The binder covers a mostly helical surface near the C-terminus of an RNA-processing protein from a Micrarchaeota archaeon. Glutamates and lysines lie there beside aromatic and small nonpolar side chains. The binder is a 114-residue nanobody, numbered sequentially along its chain rather than by an antibody scheme.

Target sequence: MMEMIRIPEERVGELIGEEGKNKKRIEEHFDVKISVKDEGEVTIEGEGADAFFAKDVVHAIGRGFKMGEAVKLFKDNYLFHVIDLRDQFNTDNARKRMKGRVIGEKGKIKTEIEQSTDADLCIYGHTVAIIAPAEMMEFAKEAVFKILDGAPHTTVLNYLKKVRGVKLAIKLKG

Starting nanobody: QVQLQESGGGLVQAGGSLRLSCAASGSISSDDFMGWYRQAPGKQREFVAISVTRIKAEAGSVKGRFTISRDNAKNTVYLQMNSLEPEDTAVYYCNVNTDDGEYWGQGTQVTVSA

Co-folded model of the target and the binder:
Amino acid sequence: MMEMIRIPEERVGELIGEEGKNKKRIEEHFDVKISVKDEGEVTIEGEGADAFFAKDVVHAIGRGFKMGEAVKLFKDNYLFHVIDLRDQFNTDNARKRMKGRVIGEKGKIKTEIEQSTDADLCIYGHTVAIIAPAEMMEFAKEAVFKILDGAPHTTVLNYLKKVRGVKLAIKLKG
Amino acid sequence: QVQLQESGGGLVQAGGSLRLSCAASGSISSDDFMGWYRQAPGKQREFVAISVTRIKAEAGSVKGRFTISRDNAKNTVYLQMNSLEPEDTAVYYCNVNTDDGEYWGQGTQVTVSA
């Protein structure tokens, strides 16, 4: 099985890592072969689902996540999702405004989403990307979409308060 | 004020199925959390399932056997319980969590015989 993905050229360094350590770590974990061209073309060769899972890690790095964050996708209970702001906002100013709203003053809104859902959010280029536990991903996505749909931050924070209650109930079952 | 009425409980043999319903009085939006908890005698109330917007989540102990669903037009949440086991015996409570407060139903007894 061969998977192909293009990532921004400026992200190639993070994918490879110092002395190739990041690339090697991904290859060893998923038992895949990763070939990277300077222009950001990435080819991933491996058996069946291994190449698909490795591609998610490469994609996350391309969307601005550091390797330390992207390694969460080594676990089978973590998911990756990309929200492309160009799907809803057709001007640079609108997209810039929405990125600012997702981050919030001093990063407060981003931090509240991350803490309430155990997610990592990365705002990079035209995207808001999410790494989250499978059971929390839809709650994290909903929080971001509420912001993109124009909800006041107070509405989003109230939603997240209830999400924390559900998260706690799910984890206490364990 | 929101009032909740559960129905659909009863006695069923192991392996059987039941469908619980919870109708809410008052104004409920899709953004309000509606769900199910249960409490067996001598035990703490535990989470079973939750519905908010299009999100549905079930406790691990019932995942794959229980399915939550919701009819926003009727302000009603349902719990389809399949492959019931004696350890599922409990009082099942409907819960609604709104910005104005959290509300609980009276409960409906589910008893699963061996």

At the outset, the binder's F33 rests against target Y159, K162 and V166, CDR2 lies over E138, F139 and E142, and CDR3 meets K162. All structures here are computed, as is every verdict on whether a replacement strengthens, weakens or maintains binding. Each trial is compared with the parent sequence, meaning the best design up to that point.

Trial 1 makes the replacement N97->V in CDR3 and ranks better than the starting design. Both side chains lie against target K162, but valine is probably a better partner for the lysine's hydrocarbon stem. CDR1 also gains contacts: the D31 backbone hydrogen-bonds to K162, D32 forms a salt bridge with it, and F33 reaches target V163. V97 is carried forward.

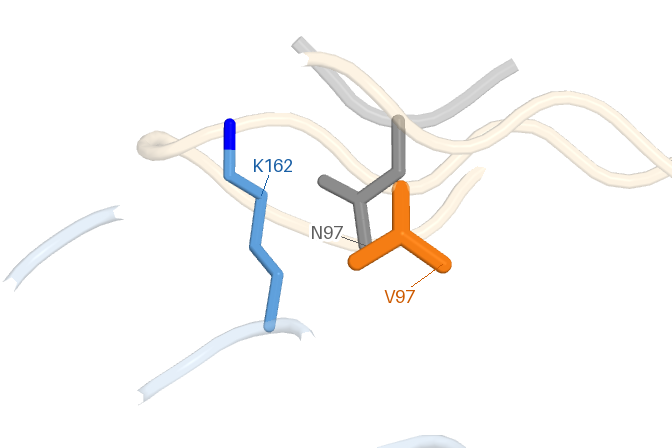
N97->V beside target K162, with the old side chain in gray, the new one in orange and target residues in blue. Dashes in these pictures mark polar contacts in a single prediction; the text goes by what most predictions agree on, which may be fewer bonds.

In trial 2, D31->S in CDR1 and D99->L in CDR3 score far below the parent sequence. Together they remove two salt bridges, from D31 to target K146 and from D99 to target K162. Losing both may leave the binder poorly anchored, but the variant has no reliable modelled placement in which to check this.

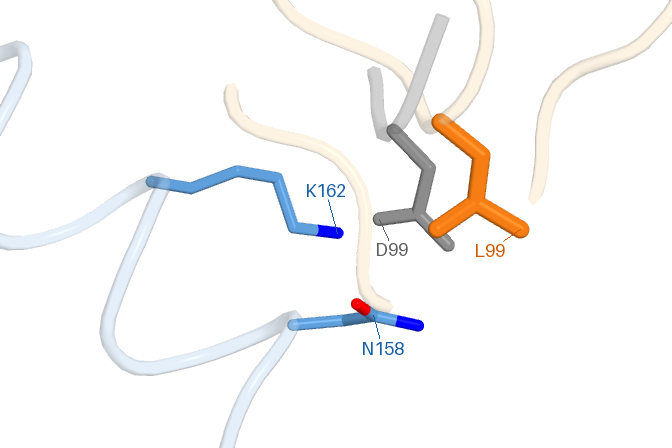
D99->L laid onto the earlier design's pose, with target N158 and K162.

Trial 3 combines V52->L and R54->K in CDR2, and is expected to reduce affinity sharply. The binder's V52 touches target F139, while R54 has no consistent partner in this parent sequence. A longer leucine might crowd F139, though with no dependable complex and two replacements, the cause stays open.

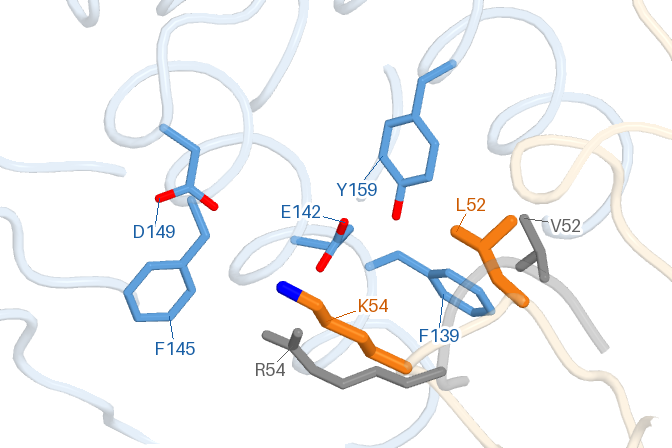
V52->L and R54->K, with target F139, E142, F145, D149 and Y159.

With A57->V in CDR2 and E102->M in CDR3, trial 4 ranks about level with the parent sequence. Neither original residue has a steady hold on the target. Valine now meets target F139 and methionine grazes G165. Framework Y37 picks up target A169 as F47 lets go of it, and D99 loses target N158. The gains and losses may cancel, and the pair is not kept.

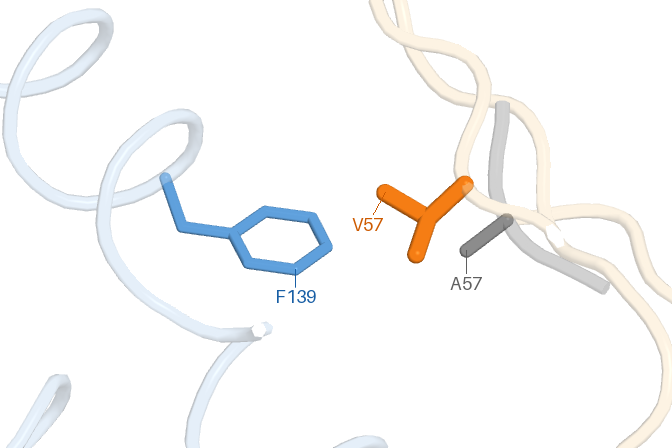
A57->V beside target F139.

Trial 5, T53->S in CDR2 with V97->D in CDR3, ranks far worse, and the complex cannot be modelled with confidence. Serine lacks the methyl group of T53, which sits against target E142. Aspartate at 97 might seem a match for target K162, but it could instead bury a charge where valine covers a nonpolar surface. Either replacement may be responsible.

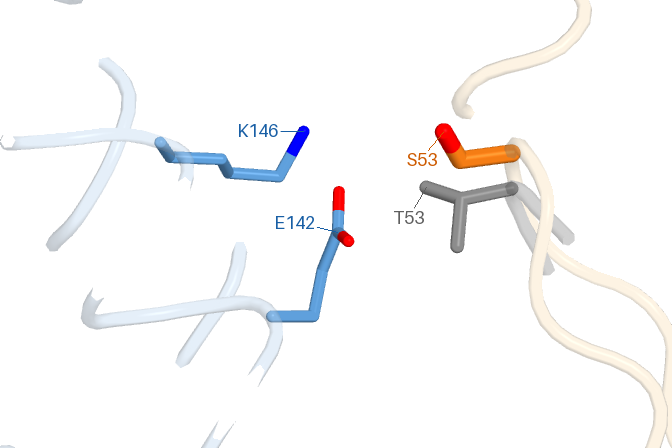
T53->S near target E142 and K146.

Trial 6 introduces D32->N in CDR1 and T53->N, and predicted affinity falls steeply. The first removes the charge that pairs with target K162, and the second puts a larger amide where threonine touches target E142. Both are plausible costs, but the variant's placement is too uncertain to show new contacts.

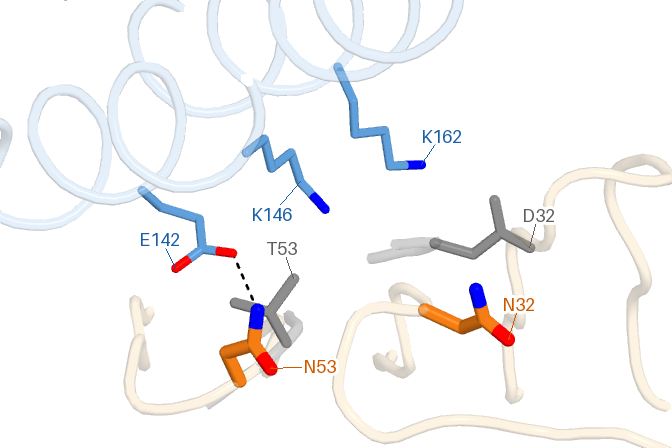
T53->N and D32->N, with target E142, K146 and K162.

Trial 7 brings together D31->S, D99->L and E102->M, and scores above the parent sequence. The binder shifts on the target. S31 gives up the salt bridge to target K146, but keeps the backbone hydrogen bond to K162 and adds a second bond to that residue. L99 trades a salt bridge for nonpolar contact along target N158, K161 and K162. M102 covers target G165, L168 and A169, a greasy patch that glutamate did not engage. In the framework, Y37 gains target A169 and I170, and Q39 bonds to the G174 backbone, while F47 loses A169. In CDR2, T53 and I55 loosen from target E142 and E138, respectively.

This variant differs from trial 2 only by M102, so the methionine is what turns that result around. Yet it brought no net gain alongside V57 in trial 4, which suggests that its value depends on the other residues and the shifted pose. All three replacements are carried forward.

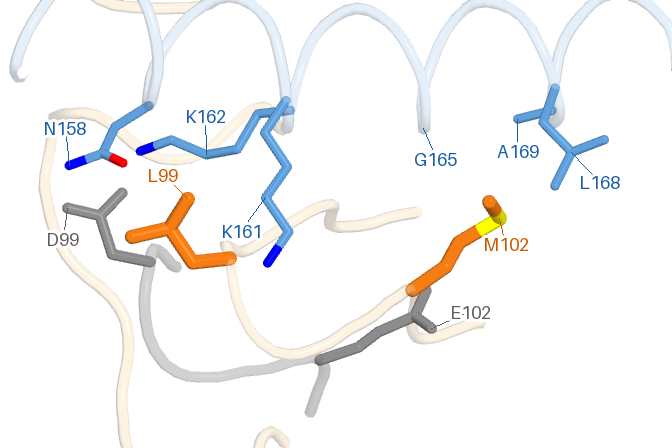
D99->L and E102->M, with target N158, K161, K162, G165, L168 and A169.

The replacements in trial 8 are I50->Y and T53->H in CDR2, plus M102->H, and the variant ranks much worse. In the parent sequence, I50 fits against target F139 and V166, T53 only brushes E142, and M102 lies on the patch around L168. Three rigid rings with polar atoms may fit these sites poorly, though no credible complex emerges to single one out.

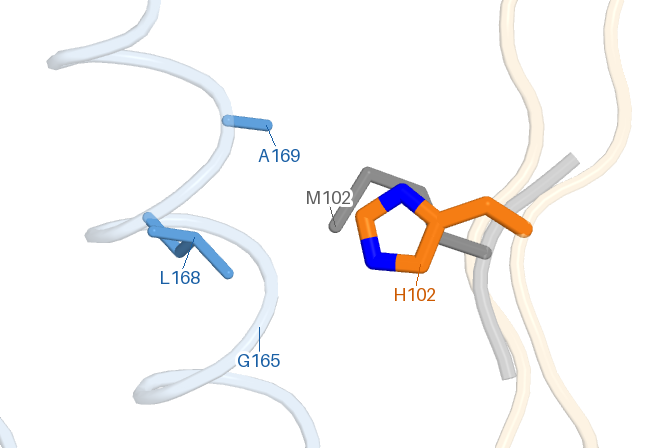
M102->H beside target G165, L168 and A169.

Trial 9 pairs I28->V with F33->L in CDR1 and is expected to enhance affinity. Position 28 makes no lasting target contact with either side chain. Leucine at 33 retains target Y159, K162, V163 and V166 but releases F139, which the binder's V52 now touches. Framework R45 settles against target K173 and forms a backbone-to-backbone hydrogen bond with it, as Q39 leaves G174. The smaller leucine may let the binder seat better, although it is not separated from V28. Both enter the parent sequence.

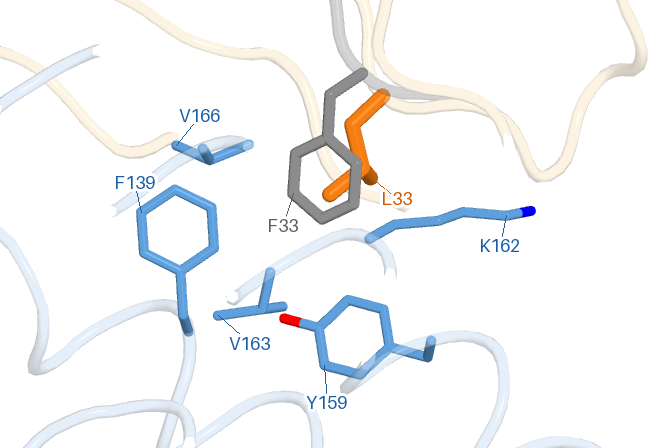
F33->L among target F139, Y159, K162, V163 and V166.

For trial 10, L33->Y and R54->G give a result far below the parent sequence, with no trustworthy binding mode. Tyrosine brings bulk and a hydroxyl to the largely nonpolar site around target V163 and V166. The binder's R54 by now lies on target F145 and forms a salt bridge with D149, and glycine can do neither. Both changes could contribute.

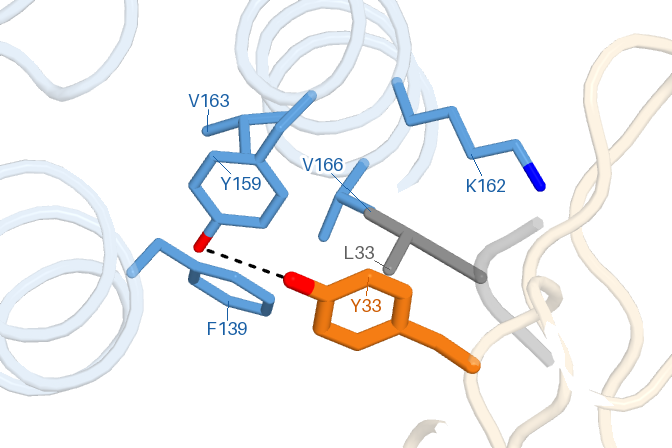
L33->Y with target F139, Y159, K162, V163 and V166.

Trial 11 makes D32->A, I55->N and A57->G, and ranks far worse. A32 only skims target K162, where aspartate made a salt bridge. N55 exchanges contact with target E138 and E142 for a hydrogen bond to E138, and G57 loses F139 and scarcely reaches E138. F47 gains target E135, but R45 loses its backbone bond to K173. The new contacts seem too little to offset the losses. As in trial 6, a large drop accompanies removal of the charge at 32, though never on its own.

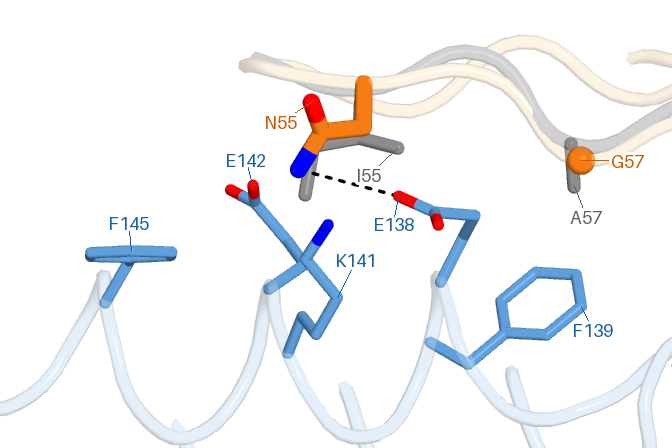
I55->N and A57->G, with target E138, F139, K141, E142 and F145.

L33->H and R54->F, in trial 12, are expected to reduce affinity greatly. Histidine puts a polar ring where leucine nestles against target Y159, V163 and V166. Phenylalanine could in principle still touch target F145, but cannot pair with D149. The model finds no convincing arrangement, and the two effects cannot be separated.

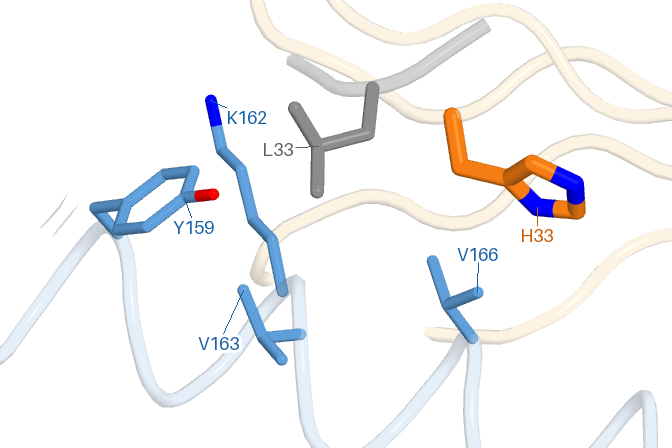
L33->H with target Y159, K162, V163 and V166.

Trial 13 tests I50->V and I55->D in CDR2, and ranks better than the parent sequence. The shorter V50 keeps target F139 and gives up V166. D55 loses isoleucine's contacts with target E138 and E142 and places a negative charge near E138, which would normally be unfavorable. F47 gains target E135, while A57 loses E138. These contacts do not explain the improvement. Both replacements are kept.

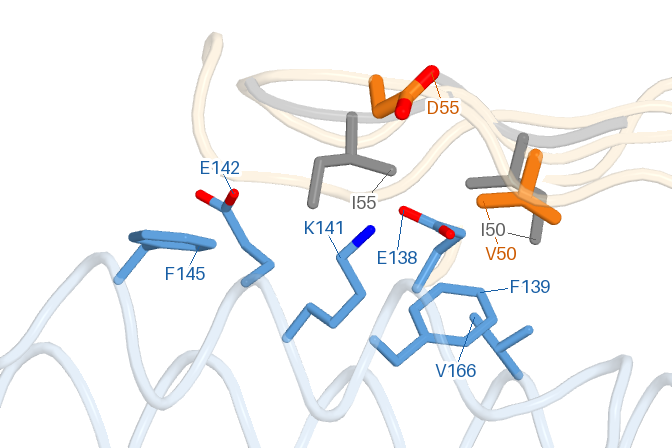
I55->D and I50->V, with target E138, F139, K141, E142, F145 and V166.

Trial 14 makes the single replacement L33->A and scores far below the parent sequence. The binder no longer has a well-defined position on the target. Alanine is probably too short to fill the space that leucine occupies among target Y159, K162, V163 and V166, and here the loss belongs to position 33 alone.

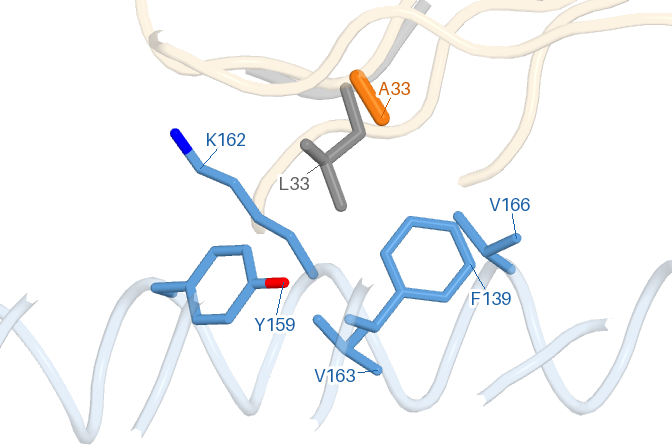
L33->A with target F139, Y159, K162, V163 and V166.

In trial 15, L33->F, V50->I and T53->S rank far worse. The two larger side chains recover old contacts, F33 with target F139 and I50 with V166. S53 preserves the hydrogen bond that T53 makes to target E142 in this parent sequence. However, framework R45 loses both its backbone bond and its packing with target K173. Extra bulk at the center may keep that edge of the interface from closing.

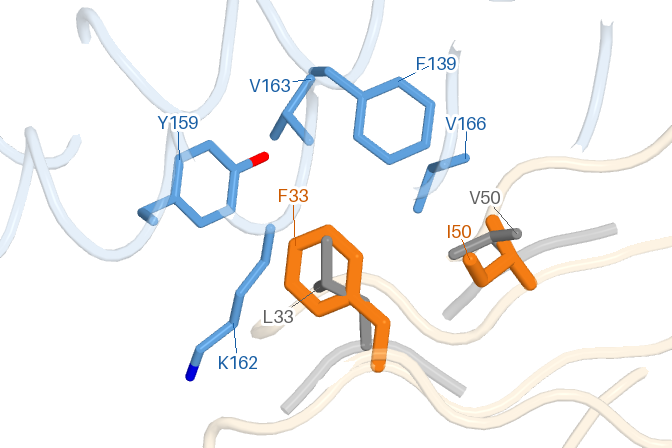
L33->F and V50->I, with target F139, Y159, K162, V163 and V166.

Trial 16 combines L33->F and V50->I with D100->G in CDR3, and scores below the parent sequence. Position 100 has no stable target contact before or after. F33 and I50 again reach target F139 and V166, respectively, and T53 and R54 gain packing with E142. Meanwhile R45 no longer lies against target K173, and A57 loses F139, consistent with crowding at the center. The drop is smaller than in trial 15, which could reflect either retaining T53 or adding G100.

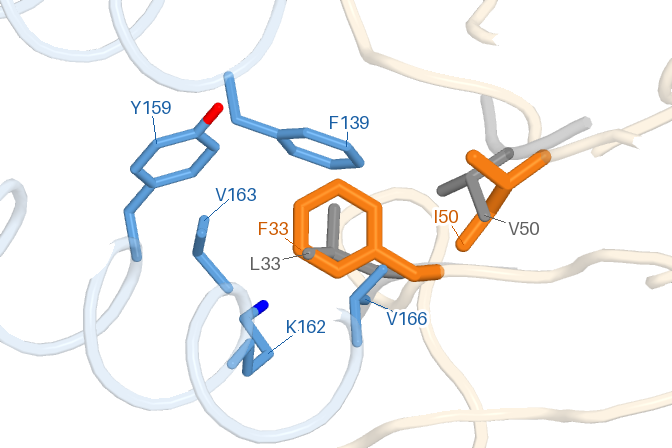
L33->F and V50->I, with target F139, Y159, K162, V163 and V166.

The best design overall comes from trial 13. It carries I28->V, D31->S, F33->L, I50->V, I55->D, N97->V, D99->L and E102->M, ranks far better than the start, and has a confidently predicted interface.

Final nanobody: QVQLQESGGGLVQAGGSLRLSCAASGSVSSSDLMGWYRQAPGKQREFVAVSVTRDKAEAGSVKGRFTISRDNAKNTVYLQMNSLEPEDTAVYYCNVVTLDGMYWGQGTQVTVSA

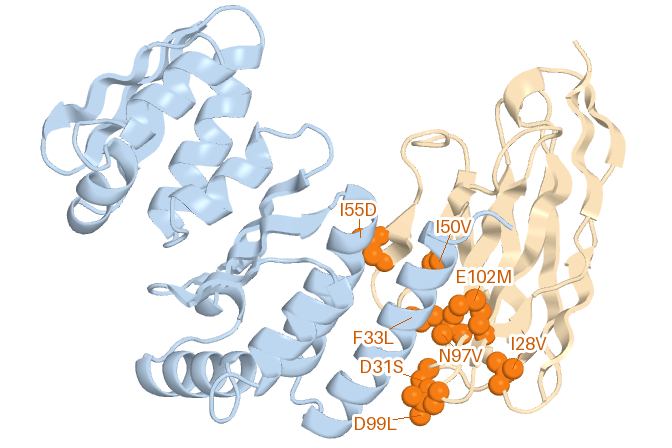
The final complex, with the target in pale blue, the binder in pale orange and the side chains that differ from the start as orange spheres.

The predictions favor a binder that surrounds target K162, with S31 and D32 supplying hydrogen bonds and a negative charge, and L33, V97 and L99 supplying nonpolar cover. With S31 and L99 in place, flexible, hydrophobic M102 is needed over target G165, L168 and A169. Framework Y37, F47 and W104 extend that cover across target A169 and I170, and R45 holds the K173 backbone. In CDR2, compact V50, V52 and A57 gather around target F139, T53 bonds to E142, and R54 pairs with E142 and D149 while resting on F145. D55 is accepted despite the nearby acid.

At position 33 the predictions favor a medium-sized aliphatic side chain and clearly disfavor alanine. On the weaker evidence of combined replacements, they also argue against polar rings at 33, 50 and 102, added bulk around target F139, a charge at 97, and replacing D32, T53 or R54.